Client: The target is a heterokaryon incompatibility domain-containing protein from leotiomyceta.

Target sequence: MSFKYDTLDPNQRQIRLLSIHRSIVGRGPIHCSLHTVSLDDSPEFEAISYVWGTEDATEHIFLDGNAFYVKPNVAKALYQLRRKSRRRIVWVDTICINQCDIDERNTQVPLMATIYTTAD

Starting nanobody, numbered sequentially along the chain: QVQLVESGGGSVQAGGSLRLSCAASGNISSIFQIGWFRQAPGKEREGVAALLWSNGDTYYADSVKGRFTVSLDNAKNTVYLQMNSLKPEDTALYYCAALAIPESDSPPLGGDDFYWGQGTQVTVSA

Computed backbone of the complex, before any changes:
Amino acid sequence: MSFKYDTLDPNQRQIRLLSIHRSIVGRGPIHCSLHTVSLDDSPEFEAISYVWGTEDATEHIFLDGNAFYVKPNVAKALYQLRRKSRRRIVWVDTICINQCDIDERNTQVPLMATIYTTAD
Amino acid sequence: QVQLVESGGGSVQAGGSLRLSCAASGNISSIFQIGWFRQAPGKEREGVAALLWSNGDTYYADSVKGRFTVSLDNAKNTVYLQMNSLKPEDTALYYCAALAIPESDSPPLGGDDFYWGQGTQVTVSA
Repeated sequence: MSFKYDTLDPNQRQIRLLSIHRSIVGRGPIHCSLHTVSLDDSPEFEAISYVWGTEDATEHIFLDGNAFYVKPNVAKALYQLRRKSRRRIVWVDTICINQCDIDERNTQVPLMATIYTTAD
Repeated sequence: QVQLVESGGGSVQAGGSLRLSCAASGNISSIFQIGWFRQAPGKEREGVAALLWSNGDTYYADSVKGRFTVSLDNAKNTVYLQMNSLKPEDTALYYCAALAIPESDSPPLGGDDFYWGQGTQVTVSA
């Protein structure tokens, strides 16, 4: 089964946040879970503001137990955050927005300024 | 809540073998990863072997790779650590640890929780 996004409710200002899980042995692959939250609940998270470039999404992570392909720079950022970030709760547009859903993109992209100003 | 009960520690001469067991109970569905830490006197606790609950993939610290094997019996919810070719530097208190992820539609949690066993002593004499 491939990964599938749950629906966001734009009337509730919902976004997805990514939890990066710890590892008992520090070199395991990246495992993450997605969580839907409302911006109105004052969630605590870091937003990744990085220009990901034009490289193909050739690296995989596990998202809710499923392989999910990301650009190498995204994977590198997630490895660093797994080591360094106290919370390991992040927003990253290429993962937290369903890029194949045009209606979702139309409601999520306008929220991006708010997401970055709400982030830690 | 997850409870972990270890067994199998003891004393052995260098070159010998031991097998540790860790029975998991409670909210098993929340377990994402399970494995073993060890702590030698005067040193920090270190992760030595781990198993991903969902697919059985295993990971090892360099110091034990090739000598230690972690495995899971799904029917018994029991994780084993087979320790072969033991060395005096493997002497430590060994802890079973489970990494749990609570299921929630609420705001995200501040991270994963570790659950720990009581520890079992492994002593390897020269």

Consultant: The structures and effects on binding discussed here are computed predictions, plausible but not measured.

Client: In the binder's CDR3, Ser104 has no steady contact with the target. Predict the consequence of S104N for target engagement.

Consultant: Probably no change. Asn104 finds no lasting partner either, which likely explains it, although binder Phe114 gains contact with target Ile24. The starting design remains the parent sequence, the best so far.

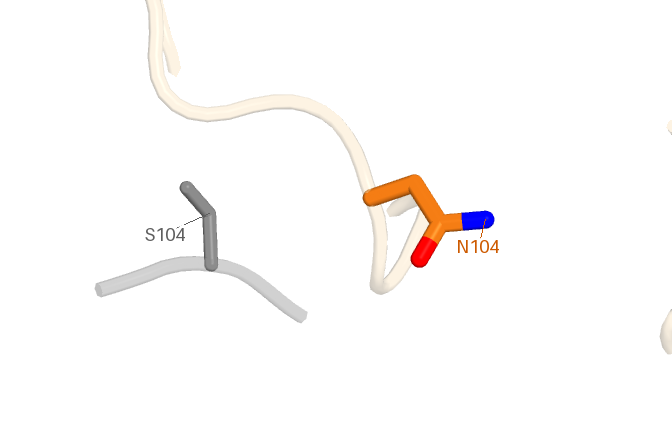
S104N, with the old side chain gray and the new one orange; target residues, otherwise blue, are too distant to appear. Here and below, any dashes link polar atoms that lie close in one sampled model; the text follows the consensus of the predictions, so the two can differ.

Client: Binder Ala50 in CDR2 rests against target Ile24, while Asp105 in CDR3 has no steady partner. Might A50V/D105Q be expected to bind more poorly?

Consultant: Yes, far poorer binding is expected, so neither swap is kept. The candidate has no reliable predicted placement. Branched valine may crowd target Ile24, but the two swaps cannot be judged separately.

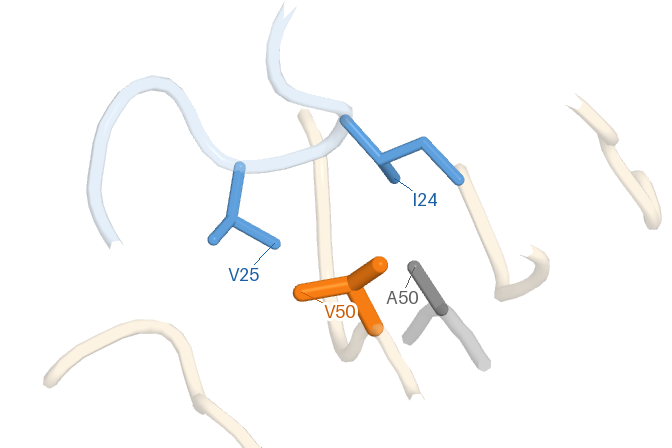
A50V beside target Ile24 and Val25.

Client: Leu109 in CDR3 only grazes target Ile89. Does L109M weaken predicted binding?

Consultant: No, binding looks unaffected in the prediction. Met109 grazes target Arg87 instead, and binder Phe114 picks up target Ile24. So light a contact probably accepts either hydrophobic side chain. The parent sequence stays.

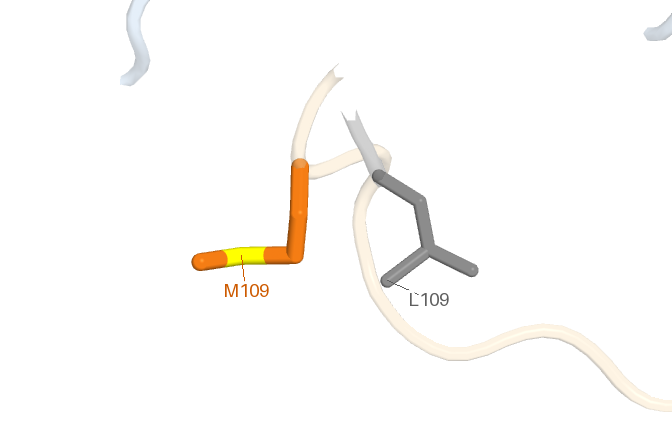
L109M, with no target residue near enough to draw.

Client: Binder Ala50 meets target Ile24, and Asp112 in CDR3 lies against target His21 and hydrogen-bonds to it. Does A50G/D112E show enhanced predicted affinity over the parent sequence?

Consultant: No, comparable, so it is not carried forward. Gly50 only brushes target Ile24 and Val25. The longer Glu112 lies against target His21 and Arg22, hydrogen-bonds to the Arg22 backbone, and forms salt bridges with Arg22 and Arg88. Those gains may offset the packing lost with alanine's methyl group, though neither swap is isolated.

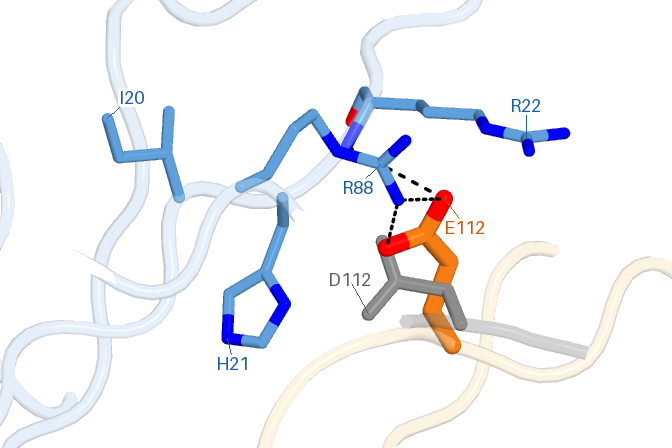
D112E with target Ile20, His21, Arg22 and Arg88.

Client: Gly35 in CDR1 lightly touches target Ile24. I'm worried G35S might wreck binding. Should I be?

Consultant: Yes, binding is predicted to worsen greatly, and glycine stays. No dependable pose emerges. My inference is that the space beside target Ile24 is too tight for even a small polar side chain.

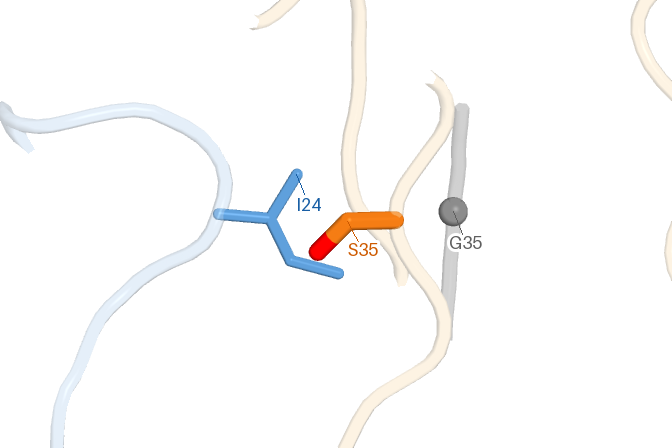
G35S laid onto the parent's pose beside target Ile24.

Client: Binder Ala50 contacts target Ile24, and Tyr59 in CDR2 covers target Val25, Gly28 and Pro29. What do you predict for engagement with A50R/Y59F?

Consultant: Probably much weaker engagement, so both swaps are dropped. The binder cannot be placed with confidence. A long, charged arginine seems ill suited to hydrophobic Ile24 on the target, but losing the tyrosine hydroxyl could also matter.

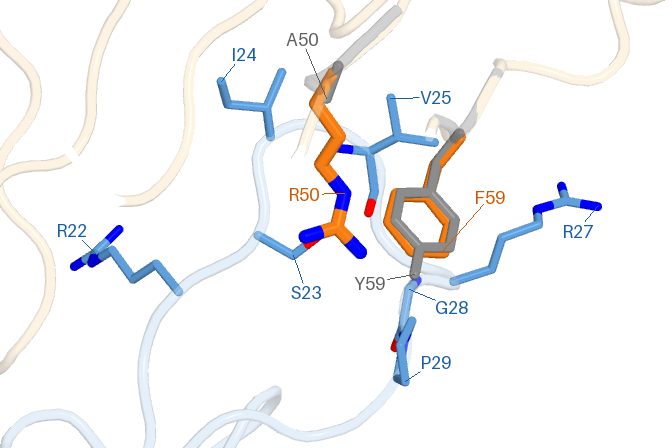
A50R/Y59F laid onto the parent's pose near target Ile24, Val25, Gly28 and Pro29.

Client: Ile34 in CDR1 makes only glancing contact with target Ile24. Might I34T be expected to bind more poorly?

Consultant: Yes, poorer binding is expected, and isoleucine stays. Thr34 makes the same glancing contact, so the interface does not explain the loss. Perhaps the smaller, more polar residue supports the nanobody's own fold less well.

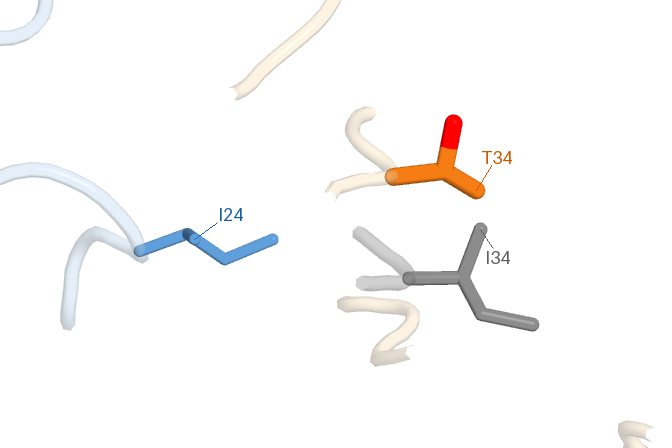
I34T near target Ile24.

Client: Back at binder Gly35, just touching target Ile24, does G35L weaken binding in the prediction?

Consultant: Yes, the predicted loss is large, and the parent sequence stands. There is no trustworthy pose to inspect. With polar serine and hydrophobic leucine both faring badly, this position probably needs glycine's tiny size or its backbone freedom.

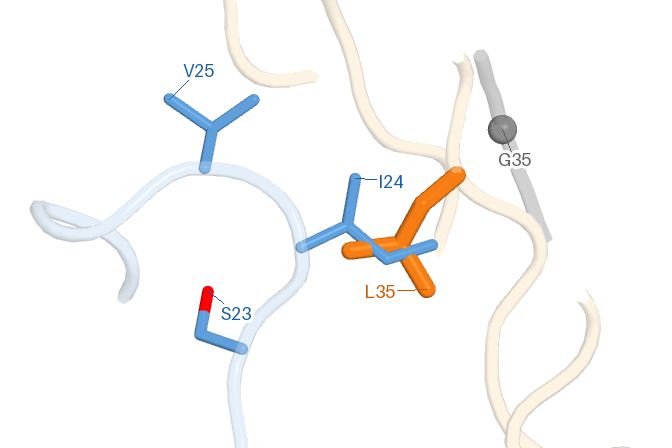
G35L laid onto the parent's pose with target Ser23, Ile24 and Val25.

Client: In CDR1, Phe32 leans on target His21 and His31, while Gln33 contacts target Ile24 and hydrogen-bonds to its backbone. Is F32L/Q33K predicted to enhance affinity over the parent sequence?

Consultant: No, predicted affinity is greatly diminished, and the candidate is set aside. No convincing complex is modelled. Lysine may lose glutamine's backbone bond while bringing positive charge toward an arginine-bearing target loop, but leucine's share is unknown.

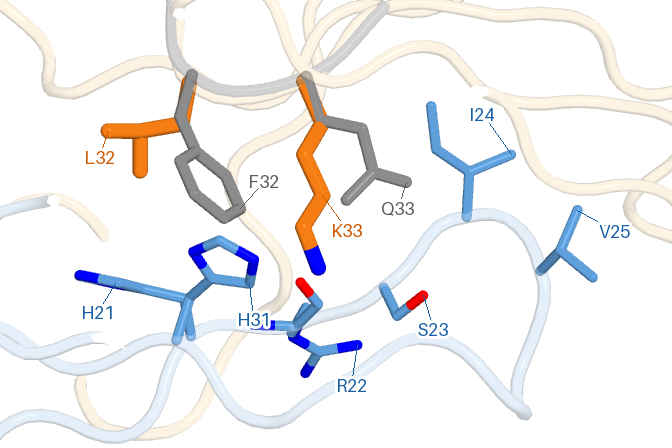
F32L/Q33K laid onto the parent's pose near target His21, Arg22, Ile24 and His31.

Client: With binder Phe32 against target His21 and His31, I'm worried F32N might wreck binding. Should I be?

Consultant: No, it is predicted to enhance binding, and this becomes the parent sequence. Asn32 only skims target His21. However, binder Gln33 gains a hydrogen bond to the target's Arg22 backbone, and binder Leu99 and Pro102 settle against target His21 and His35, respectively. Binder Tyr59 loses target Pro29. Removing the bulky ring may let neighbouring residues fit better.

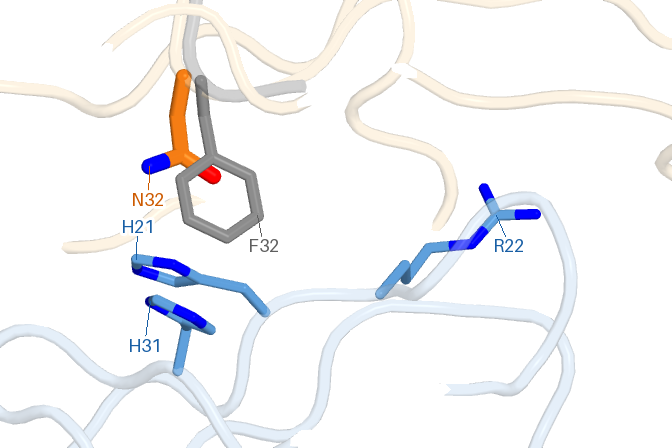
F32N with target His21, Arg22 and His31.

Client: Leu52 in CDR2 now only brushes target His31, as Gly110 in CDR3 does target Ile89. Predict the consequence of L52I/G110Y for engagement.

Consultant: Probably stronger engagement, and both swaps join the parent sequence. Ile52 sits against target His31, while Tyr110 grazes target Arg87. Binder Asn32 gains a hydrogen bond to target His21, binder Tyr59 trades target Val25 for Pro29, and binder Pro108 leaves target Leu17. Isoleucine's different branching may fit this surface better, but neither swap can take the credit alone.

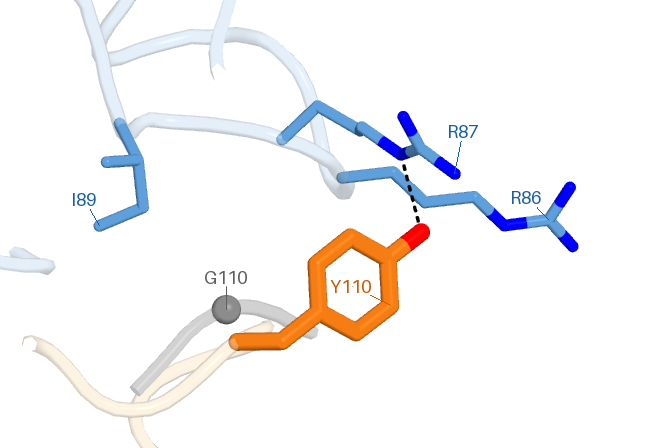
G110Y with target Arg86, Arg87 and Ile89.

Client: Pro102 in CDR3 rests on target His35. Might P102S be expected to bind more poorly?

Consultant: No, it is expected to bind better, and it becomes the parent sequence. Ser102 lightly touches target Asp64. Binder Asn32 and Leu99 now meet target His31, while binder Ile52 moves to target Pro29. The hydrogen bonds from binder Asn32 to target His21 and from binder Gln33 to target Arg22 disappear. A small polar residue replacing rigid proline may let CDR3 settle more favourably.

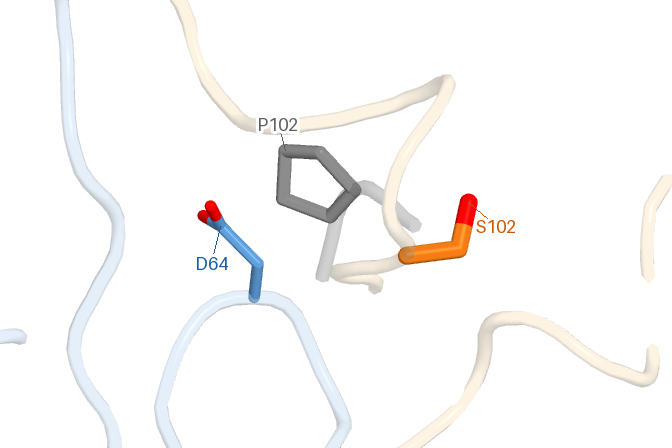
P102S near target Asp64, with the old binder laid onto the new pose.

Client: Given that light touch between binder Ser102 and target Asp64, does S102A weaken predicted binding?

Consultant: Yes, it does in the prediction, so serine stays. Ala102 has no steady partner and the pose shifts, with binder Tyr59 losing target Arg27 and binder Ile52 returning from target Pro29 to His31. This suggests that serine's hydroxyl contributes something beyond the mere absence of proline.

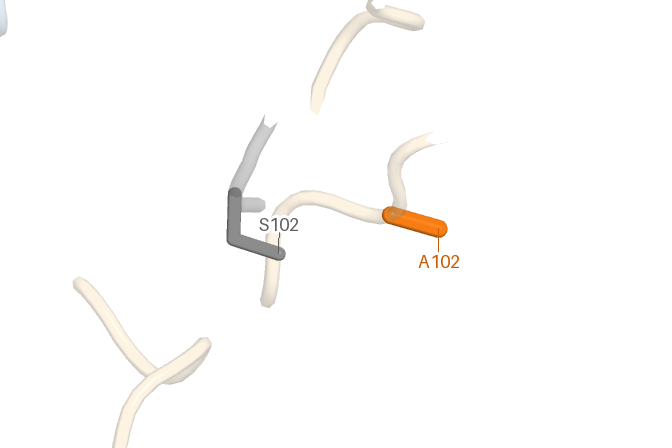
S102A, with the old binder laid onto the new pose and no target residue close enough to draw.

Client: Glu103 in CDR3 makes a backbone-to-backbone hydrogen bond with target Asp64 and also bonds to target Asn66. Does E103P show enhanced predicted affinity over the parent sequence?

Consultant: No, diminished, and glutamate is retained. The pose moves, and Pro103's backbone bonds to target His35 instead. Proline lacks both a backbone amide hydrogen and a polar side chain, so it probably cannot sustain glutamate's bonds.

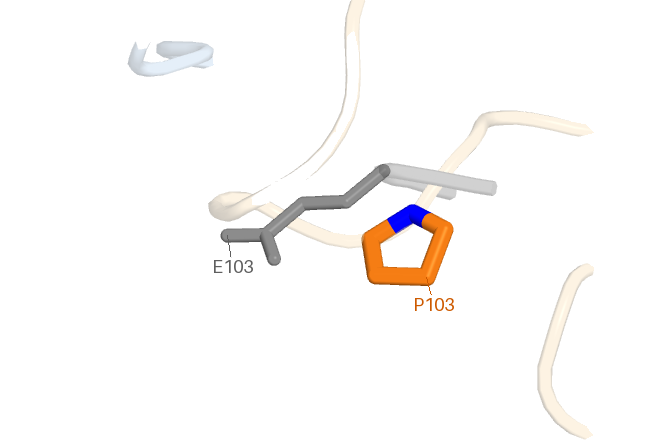
E103P, with the old binder overlaid on the new pose and no target residue within drawing range.

Client: The backbone of Gly111 in CDR3 hydrogen-bonds to target Arg87. Should I worry that G111K might wreck binding?

Consultant: Yes, binding is predicted to worsen sharply, so glycine is kept. The binder shifts, that bond is lost, and Lys111 merely skims target Ile89. Lysine may restrict a turn that glycine allows, and its positive charge is probably unwelcome near target Arg87.

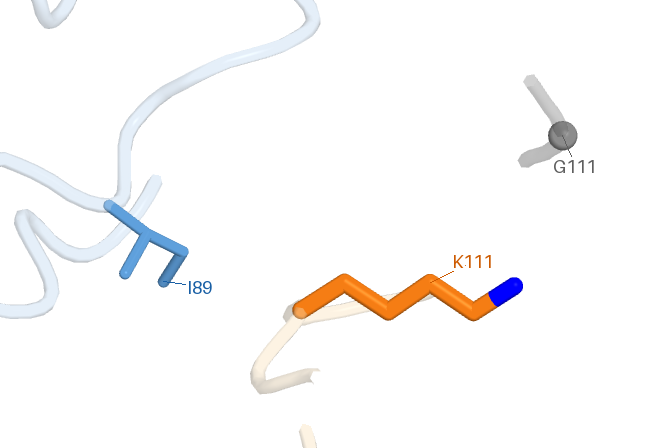
G111K near target Ile89, with the old binder laid onto the new pose.

Client: Ser106 in CDR3 grazes target Ser33 and His35. What consequence do you predict for engagement with S106T?

Consultant: Probably no change, and the parent sequence stands. Thr106 grazes the same residues, suggesting there is room for its extra methyl group. Binder Glu103 loses its hydrogen bond to target Asn66, so that bond may be dispensable.

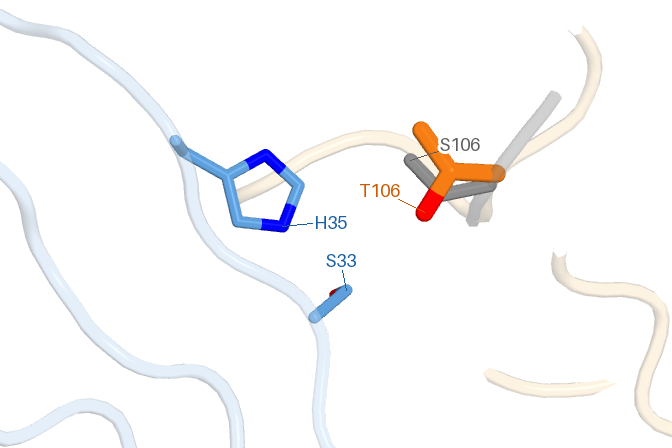
S106T beside target Ser33 and His35.

Client: Binder Tyr59 now lies across target Arg27, Gly28 and Pro29. Is Y59L predicted to weaken binding?

Consultant: Yes, greatly, so tyrosine stays. In a shifted pose, Leu59 contacts target Val25 and Gly28, binder Ile52 loses target Pro29, and binder Leu99 moves from target His21 to Arg22 and Ile24. Tyrosine's broad, flat ring probably braces this target loop in a way leucine cannot.

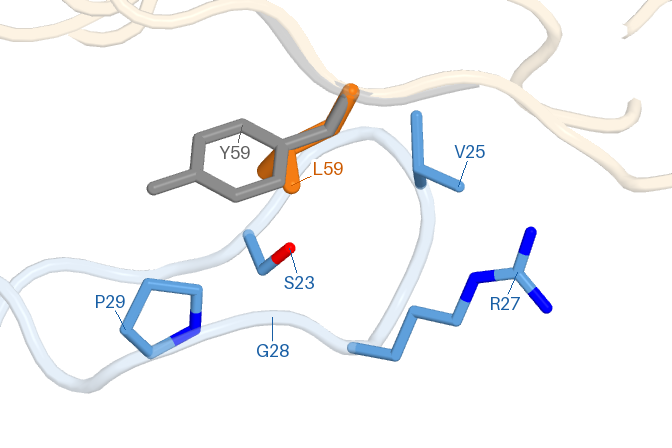
Y59L with target Ser23, Val25, Arg27, Gly28 and Pro29, the old binder laid onto the new pose.

Client: Which candidate comes out best overall?

Consultant: The one carrying F32N/L52I/P102S/G110Y. It is predicted to bind far better than the start, and its interface is modelled with confidence.

Final sequence: QVQLVESGGGSVQAGGSLRLSCAASGNISSINQIGWFRQAPGKEREGVAALIWSNGDTYYADSVKGRFTVSLDNAKNTVYLQMNSLKPEDTALYYCAALAISESDSPPLYGDDFYWGQGTQVTVSA

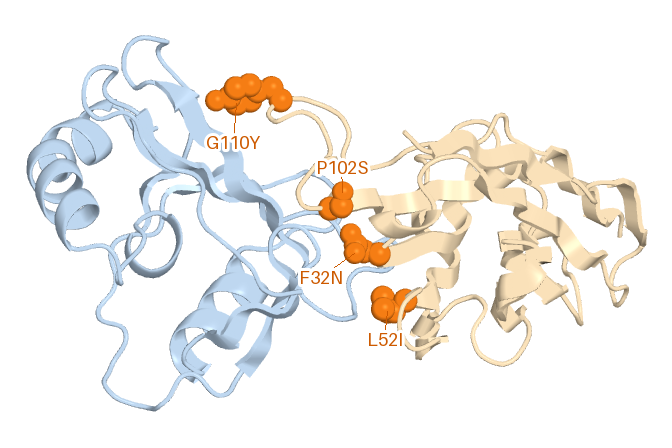
The final complex, with the target pale blue, the binder pale orange and side chains that differ from the start as orange spheres.

Client: What does this target want from a binder?

Consultant: The predictions favor a close fit around target Ile24, supplied by binder Gln33, Phe37, Ala50 and Phe114, with Gln33 also bonding to its backbone. Nearby, they favor binder Ile34, Gly35 and, less certainly, a small residue at 50. Along target Arg27 to Pro29, they favor the binder's aromatic Tyr59, accompanied by hydrophobic Ile52 and a salt bridge from acidic Asp62. Beside target His21 and His31, where binder Leu99 sits, the smaller asparagine is preferred to phenylalanine at binder position 32.

In CDR3, they favor serine at 102, a backbone at 103 able to bond with target Asp64, and glycine at 111. Target Arg87 is held by the backbones of binder Pro108, Leu109, Gly111 and Asp112 and by a salt bridge from binder Asp113, while binder Leu109 and Tyr110 cover target Ile89.

In the binder, the predictions argue against adding a side chain at 35, threonine at 34, leucine at 59, alanine or proline at 102, proline at 103 and lysine at 111. Bulk at 50 and lysine at 33 also look risky, though that evidence comes only from paired swaps.